# Antibody variants against a GIY-YIG domain-containing protein

The antibody Fv in this review covers a surface near the C-terminal end of its target, a GIY-YIG domain-containing protein from Gammaproteobacteria. The site consists of two helices, the short loop between them and a neighbouring patch of strand.

Target sequence: MTEPVIWQLYMVQTAAGALYTGITLDVIRRFRQHQQGTGAKALRGKGPLSLQYSSVVGSRAAASRLEYQVKQLTRGKKLQIIASQPASLADWLTQNG

Starting design: VH: QVQLQESGPGLVKPSETLSLTCTVSGFSISDHNLHWVRQAPGKGLEWLGVIEPPGYTAYNTPFTSRLTISVDTSKNQFSLKLSSVTAADTAVYYCARMDPKVLDHWGQGTLVTVSS VL: EIVLTQSPDFQSVTPKEKVTITCRASQSVSTALHWYQQKPDQSPKLLIKHAMTLDSGIPSRFSGSGSGTDFTLTINSLEAEDAATYYCQQNQDAPLTFGQGTKLEIK

Backbone model:
Amino acid sequence: MTEPVIWQLYMVQTAAGALYTGITLDVIRRFRQHQQGTGAKALRGKGPLSLQYSSVVGSRAAASRLEYQVKQLTRGKKLQIIASQPASLADWLTQNG
Amino acid sequence: QVQLQESGPGLVKPSETLSLTCTVSGFSISDHNLHWVRQAPGKGLEWLGVIEPPGYTAYNTPFTSRLTISVDTSKNQFSLKLSSVTAADTAVYYCARMDPKVLDHWGQGTLVTVSS
Amino acid sequence: EIVLTQSPDFQSVTPKEKVTITCRASQSVSTALHWYQQKPDQSPKLLIKHAMTLDSGIPSRFSGSGSGTDFTLTINSLEAEDAATYYCQQNQDAPLTFGQGTKLEIK
């Protein structure tokens, strides 16, 4: 059997306070790419960057669905996720999204 | 060495403003969510609120009209102001750090008594 | 708001006995449930994080279990120094809430 591929969701805050949401297989490595300017174009020159939230999700399809849902949230709702640091983002979105 | 220390007046008159400062060392407050929790004598723990740098705050519902949490990153300090206090606000007040999802370090607490 | 209800409120126990404390959440908190020990005149001390992970330096006689709504803290062989009040706490959703506490005394 092949090993499961475990996708993660994360949120990054820019120096100006803007919030960026992404998914990846390795949050630490991806965040370092953003810090170094080799990651997402939207984050280039926006440092210092801060990793504000991360959560293990599972399949790429599940992570993509959660990413879409988080991107549709208001800034205030995104900040609520960051404030509480939920263990299950899926459960949080069911009850608050 | 991660440390948090509450400071402020131990006695506050009714209707006045309770003001406390938490001074931290061993970490930058810019990198963590920072919380205030209180405990009335002989009672349980009550969450008051959080500040997420650079300045987003969330407060427990009973305190939304009276509570202000703020941060001074240059002093590595964050603070609490609770206006219009009554005897019901008499408690030990704790500051605490969240890292990354758990209140892992707490201050020693400071007793604030609301009395004439 | 997520209410955490602990059971029992108070228990007088004999050293070496097994102690079980429960925490029930009014709605799912997944694994965002943590346990603290508070001795008289001290600040709370983190014991167990994420339902079942012992914090660094915590004796192995402590264990936690559960997910969702039902959680248990177990002390497998009580020692005198374990006399304290124990609190569960959730941060799955704001406001963060604590259980009402369970006080353990030594007989």

Residues are numbered sequentially along each chain, with no antibody numbering scheme. All structures and binding outcomes here come from computation, and none is measured.

On the target, one helix presents L79, I82, A83 and S84, the loop runs from Q85 to S88, and the next helix presents D91, W92, Q95 and N96. In the starting design, the heavy chain meets the first helix, the loop and the strand at target S54. The light chain lies along the loop and reaches both helices. Each step mutates the working design, meaning the best variant so far, and is judged against it.

## Light L96F

With light L96F, the design is far less likely to bind, by the model. Light L96, in CDR-L3, rests against target S84 at the end of the first helix. Phenylalanine keeps the position hydrophobic but is larger and more rigid, so it may crowd that helix end. The variant has no reliably predicted pose in which to check this, and leucine stays.

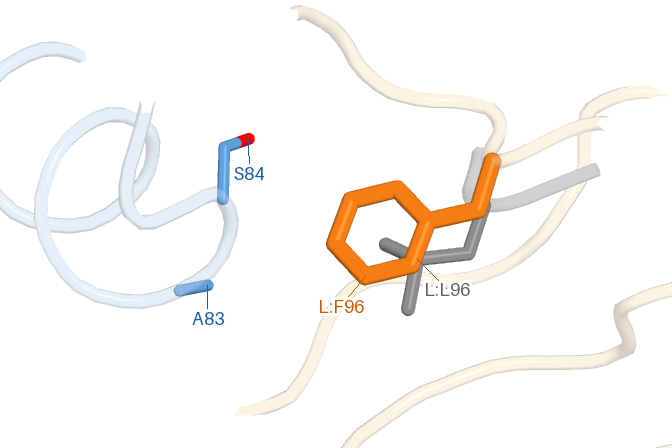
Light L96F beside target A83 and S84, with the old side chain in gray, the new one in orange and target residues in blue. Throughout, dashed lines are the polar contacts of just the one model drawn; the text goes by what most predictions agree on, which may be fewer bonds.

## Light N91R

Light N91R makes predicted binding much less likely. In CDR-L3, light N91 hydrogen-bonds to the backbone of target S84 and Q85, where helix gives way to loop. Arginine can also donate hydrogen bonds, but its long, charged side chain probably overshoots groups that a short amide reaches neatly. The model cannot place the variant with confidence, and the mutation is dropped.

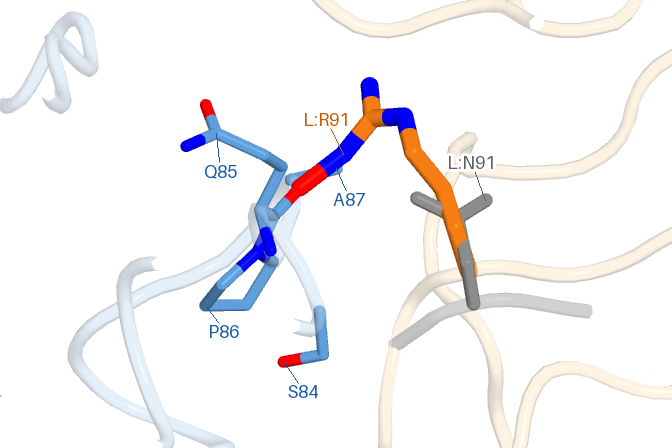
Light N91R with target S84, Q85, P86 and A87.

## Light Q27Y

The model rates light Q27Y more likely to bind than the starting design. Light Q27, in CDR-L1, forms a hydrogen bond with target Q95 on the second helix, whereas the tyrosine makes no consistent target contact at this step. The contacts therefore do not explain the gain, though they suggest that the glutamine's bond is dispensable. Light Q27Y enters the working design.

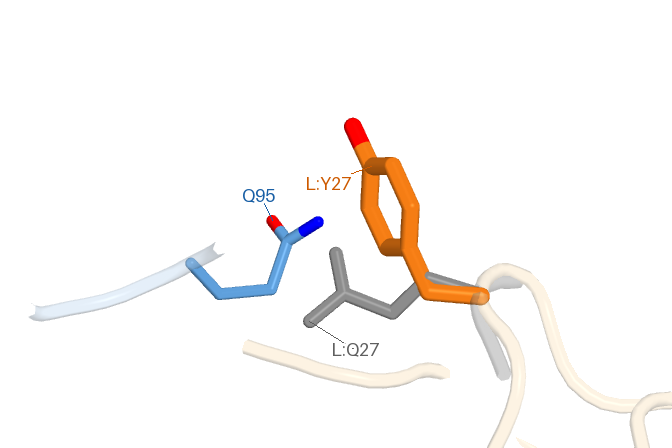
Light Q27Y and target Q95.

## Light N91V

Light N91V leaves the design far less likely to bind in the prediction. Valine is close to asparagine in size, but its branched, nonpolar side chain cannot hydrogen-bond to the backbone of target S84 and Q85. No dependable complex emerges. Taken with the arginine result, this suggests that the position needs both short reach and polar groups, so light N91 remains.

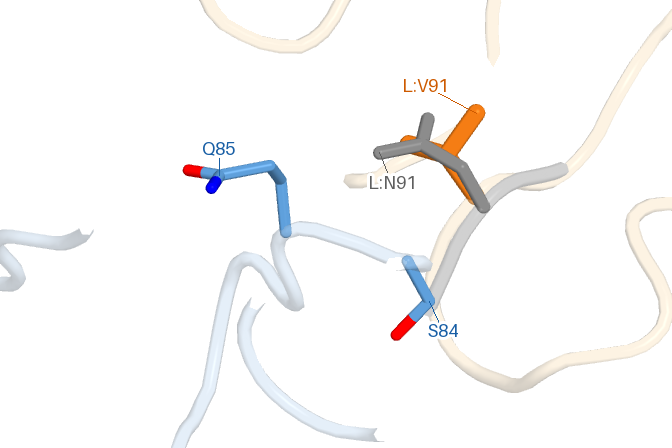
Light N91V laid onto the earlier design's pose, next to target S84 and Q85.

## Light Q92I

After light Q92I, the modelled likelihood of binding falls sharply. Light Q92, in CDR-L3, lies against target P86 and S88 and hydrogen-bonds to the backbone of target A87 and S88. Isoleucine offers packing surface but no amide, a plausible mismatch for a loop with exposed backbone groups. Its own contacts are unknown because the pose is uncertain. The working design keeps glutamine.

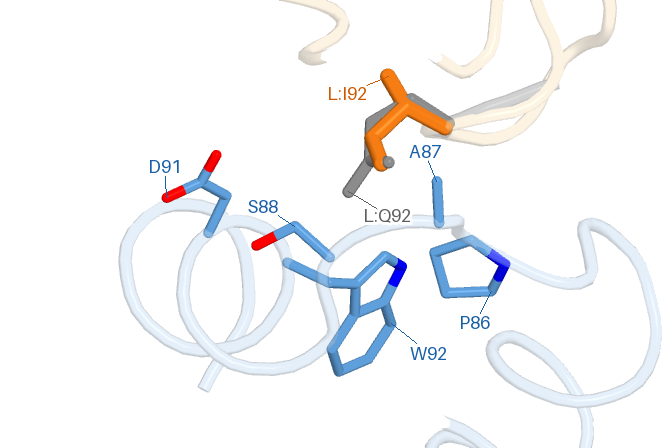
Light Q92I overlaid on the earlier design's pose, among target P86, A87, S88, D91 and W92.

## Light Q92F

By the model, the light Q92F variant is much less likely to bind. Phenylalanine gives up the glutamine's loop contacts and leans on target D91, W92 and Q95 in the second helix, while its backbone hydrogen-bonds to target S84 and W92.

The effects spread across the interface. Heavy E52 gains contact with target Q52, and heavy Y56 meets target I82 and bonds to the backbone of target L79. Meanwhile, hydrogen bonds disappear from heavy N33 to the target I82 backbone, from heavy K101 to the target P86 backbone, and from light D93 to target N96. The new contacts apparently cannot make up for the lost polar ones, and the mutation is set aside.

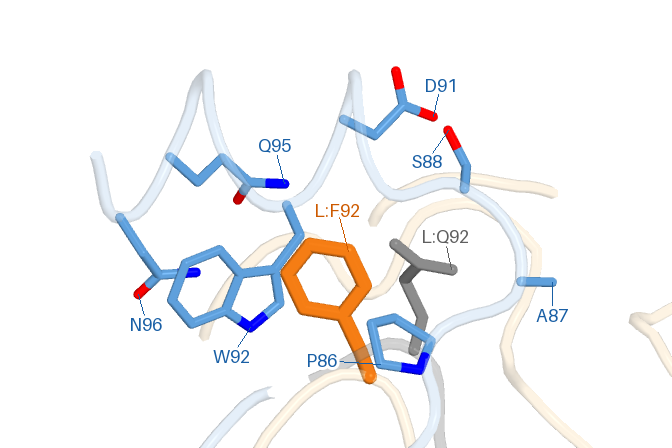
Light Q92F with target P86, A87, S88, D91, W92, Q95 and N96.

## Heavy Y56L/light L96E

Together, heavy Y56L/light L96E make binding far less likely in the model. Heavy Y56, in CDR-H2, sits against target L79, and light L96 against target S84. Leucine shortens the reach of the heavy position and removes its ring, while glutamate puts a charge where a nonpolar side chain was packed. Either could be costly, but the paired step yields no trustworthy pose and does not separate them. Neither is carried forward.

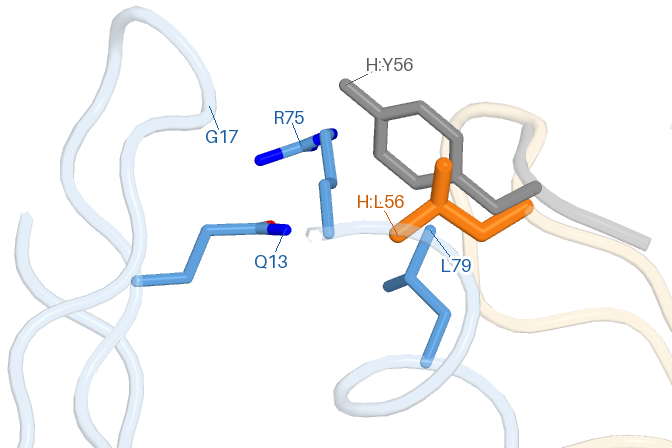
Heavy Y56L placed on the earlier design's pose, with target Q13, G17, R75 and L79.

## Light N91R with light Y27 present

Light N91R, now made alongside light Y27, is again far less likely to bind, by the model. It removes the asparagine that bonds to the backbone of target S84 and Q85, and the complex is left without a well-defined arrangement. The tyrosine in CDR-L1 evidently does not compensate, so the working design is unchanged.

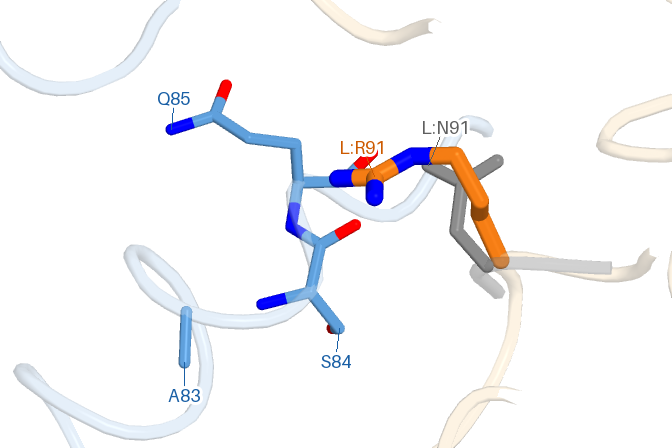
Light N91R superimposed on the earlier design's pose, near target A83, S84 and Q85.

## Light T31I

For light T31I, the computed chance of binding is much lower. Light T31, in CDR-L1, only grazes target A87, and the isoleucine variant cannot be positioned reliably. So faint a contact does not account for so large a loss. The threonine's hydroxyl or smaller size may matter beside the target loop, but that is conjecture. Threonine is retained.

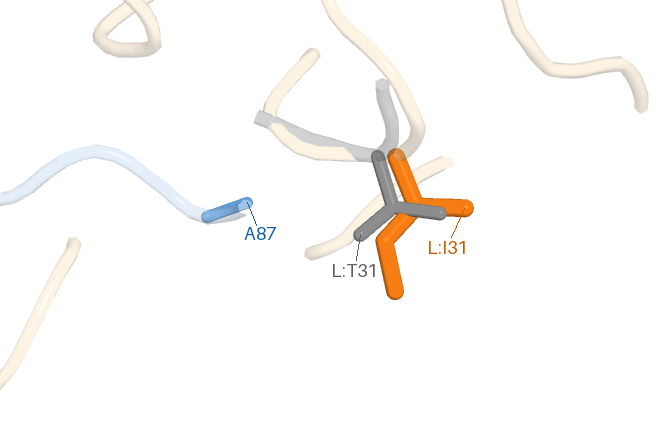
Light T31I on the earlier design's pose, beside target A87.

## Heavy K101Y/light S28H

The pair heavy K101Y/light S28H is predicted to be far less likely to bind. Heavy K101, in CDR-H3, bridges strand and loop by hydrogen-bonding to the backbone of target S54 and P86 while lying against target Q85. A flexible chain ending in an amino group suits backbone carbonyls in a way that a rigid tyrosine would struggle to copy. Light S28, in CDR-L1, has only marginal contact with target D91.

Losing the lysine is a tempting explanation, but the variant's pose is unresolved and the histidine could also be responsible. Both mutations are discarded.

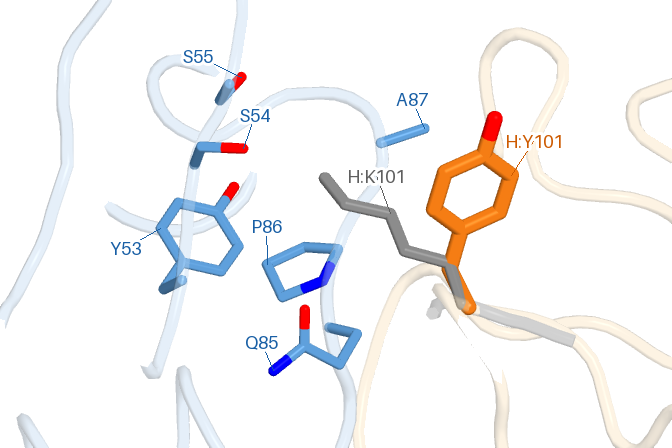
Heavy K101Y laid onto the earlier design's pose, with target Y53, S54, S55, Q85, P86 and A87.

## Light S28I

On its own, light S28I makes the design much less likely to bind, according to the model. The serine's slight brush with target D91 does little to explain this, and the variant gives no firm pose. A bulky hydrophobe may be unwelcome near that acidic residue, or may disturb CDR-L1. Since this position is sensitive by itself, the previous step's loss cannot simply be assigned to heavy K101Y. Light S28 stays.

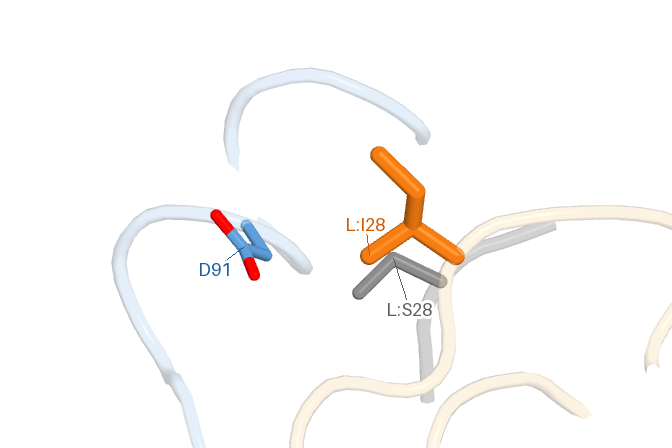
Light S28I overlaid on the earlier design's pose, near target D91.

## Heavy P54S

With heavy P54S, binding becomes more likely in the model. Heavy P54, in CDR-H2, skims target Q13 on a strand, and the serine skims both target Q13 and L79. These contacts are too slight to explain the improvement. Replacing proline frees the backbone and restores its amide hydrogen, which may let CDR-H2 settle more comfortably. Heavy P54S joins light Q27Y in the working design.

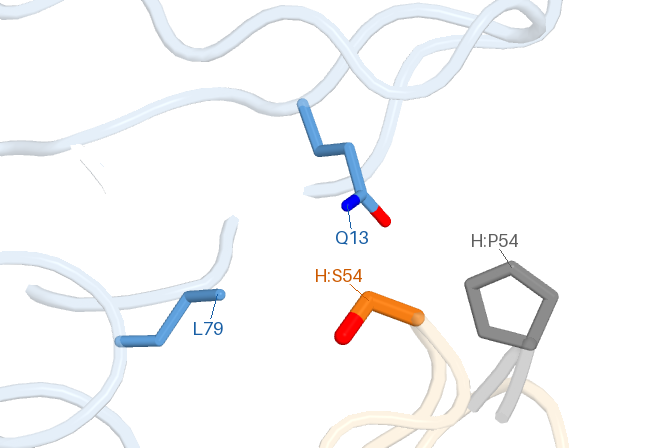
Heavy P54S with target Q13 and L79.

## Heavy V50M

The model finds heavy V50M far less likely to bind. Heavy V50, in CDR-H2, is just within reach of target A83. With methionine, the antibody adopts a different pose, in which the new side chain has no lasting target contact. One reading is that the original arrangement has no room for a longer residue here. Valine is kept.

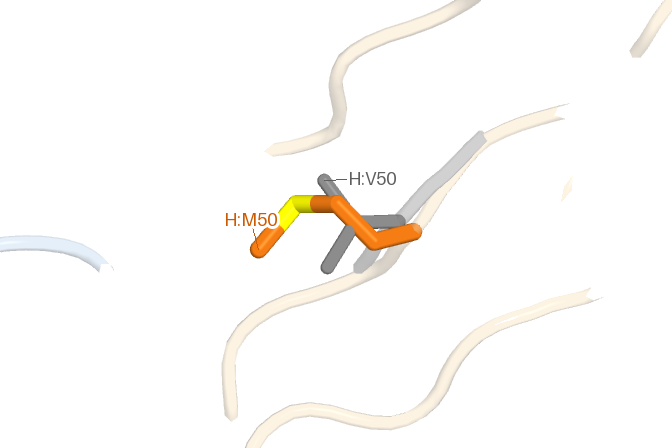
Heavy V50M with the old binder laid onto the new pose and no target residue close enough to be drawn.

## Light N91R with light Y27 and heavy S54 present

In this background, light N91R once more makes predicted binding far less likely. The working design still bonds to the backbone of target S84 and Q85 through light N91, and no convincing complex forms with arginine. The same result across different backgrounds points to a local requirement that the retained mutations do not relieve. Asparagine stays in place.

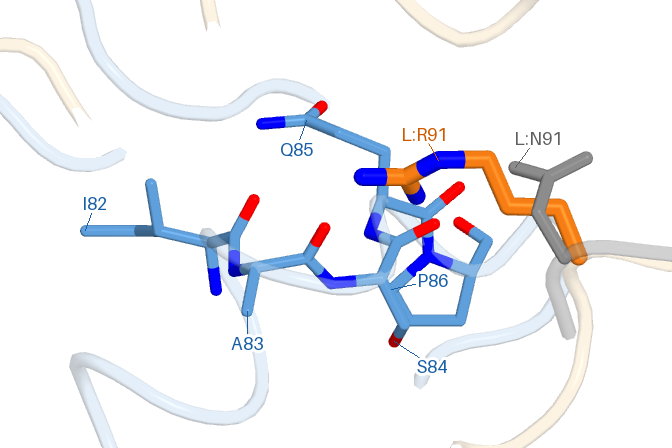
Light N91R set on the earlier design's pose, alongside target I82, A83, S84, Q85 and P86.

## Heavy E52I/light A94L

Heavy E52I/light A94L gives a design that is more likely to bind, by the model. Heavy E52, in CDR-H2, contacts target I82 and A83 and hydrogen-bonds to the latter's backbone. Isoleucine keeps the packing without the bond or the charge. In CDR-L3, light A94 scarcely reaches target S84, whereas leucine sits against both target A83 and S84. Elsewhere, heavy Y56 gains contact with target A83, and light L96 loses its contact with target S84.

Both chains now bring larger nonpolar surfaces to the end of the first helix, which plausibly suits its exposed isoleucine and alanine. Neither mutation is tested alone, so the credit belongs to the pair, and both are carried forward.

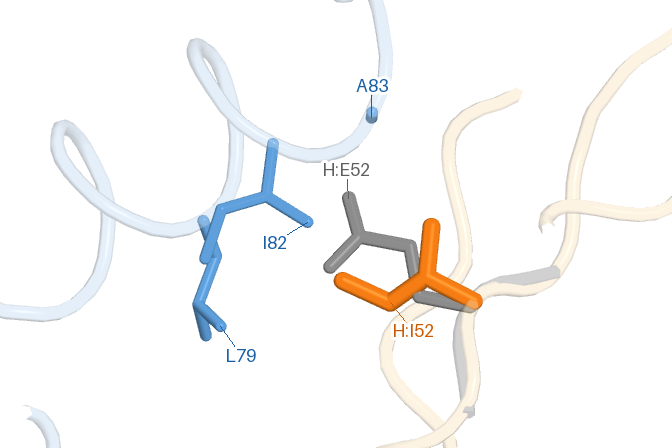
Heavy E52I with target L79, I82 and A83.

## The final design and what the target wants

The best design of the series combines heavy E52I/P54S with light Q27Y/A94L. By the model, it is far more likely to bind than the starting design, and its interface is predicted with confidence.

Final design: VH: QVQLQESGPGLVKPSETLSLTCTVSGFSISDHNLHWVRQAPGKGLEWLGVIIPSGYTAYNTPFTSRLTISVDTSKNQFSLKLSSVTAADTAVYYCARMDPKVLDHWGQGTLVTVSS VL: EIVLTQSPDFQSVTPKEKVTITCRASYSVSTALHWYQQKPDQSPKLLIKHAMTLDSGIPSRFSGSGSGTDFTLTINSLEAEDAATYYCQQNQDLPLTFGQGTKLEIK

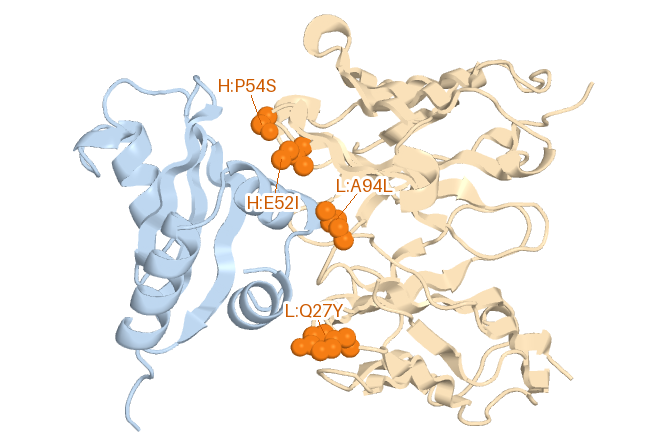
The whole final complex, with the target in pale blue, the binder in pale orange and side chains that differ from the start as orange spheres.

The predictions favor polar side chains of the right length along the target's exposed backbone. In the final complex, light N91 bonds to the main chain of target S84 and Q85, light Q92 to that of target A87 and S88, heavy N33 to that of target I82 and A83, and heavy K101 to that of target S54 and P86. The case is strongest for the light-chain amides, where every replacement tried sharply lowers predicted binding. Heavy K101 is changed only in a pair, and heavy N33 is untested.

Against the first helix, the predictions favor nonpolar and aromatic packing: heavy I52 on target I82 and A83, light L94 on target A83 and S84, and heavy Y56 on target L79, Q80 and A83. Nearby, heavy M98 rests on target Q85 and heavy P53 on target Q52, with serine preferred to proline at heavy 54. On the second helix, light D93 hydrogen-bonds to target W92 and N96. Light Y27 packs against and bonds to target Q95 in the final complex, although it has no steady contact when first introduced.

The changes to avoid, on these predictions, are replacing the amides at light 91 and 92, adding bulk at heavy 50 or light 96, and putting isoleucine in place of the small polar residues at light 28 and 31. A position that hardly touches the target is not necessarily free to change. Added hydrophobic packing appears most useful around target I82, A83 and S84, provided the hydrogen bonds to the adjoining loop stay intact.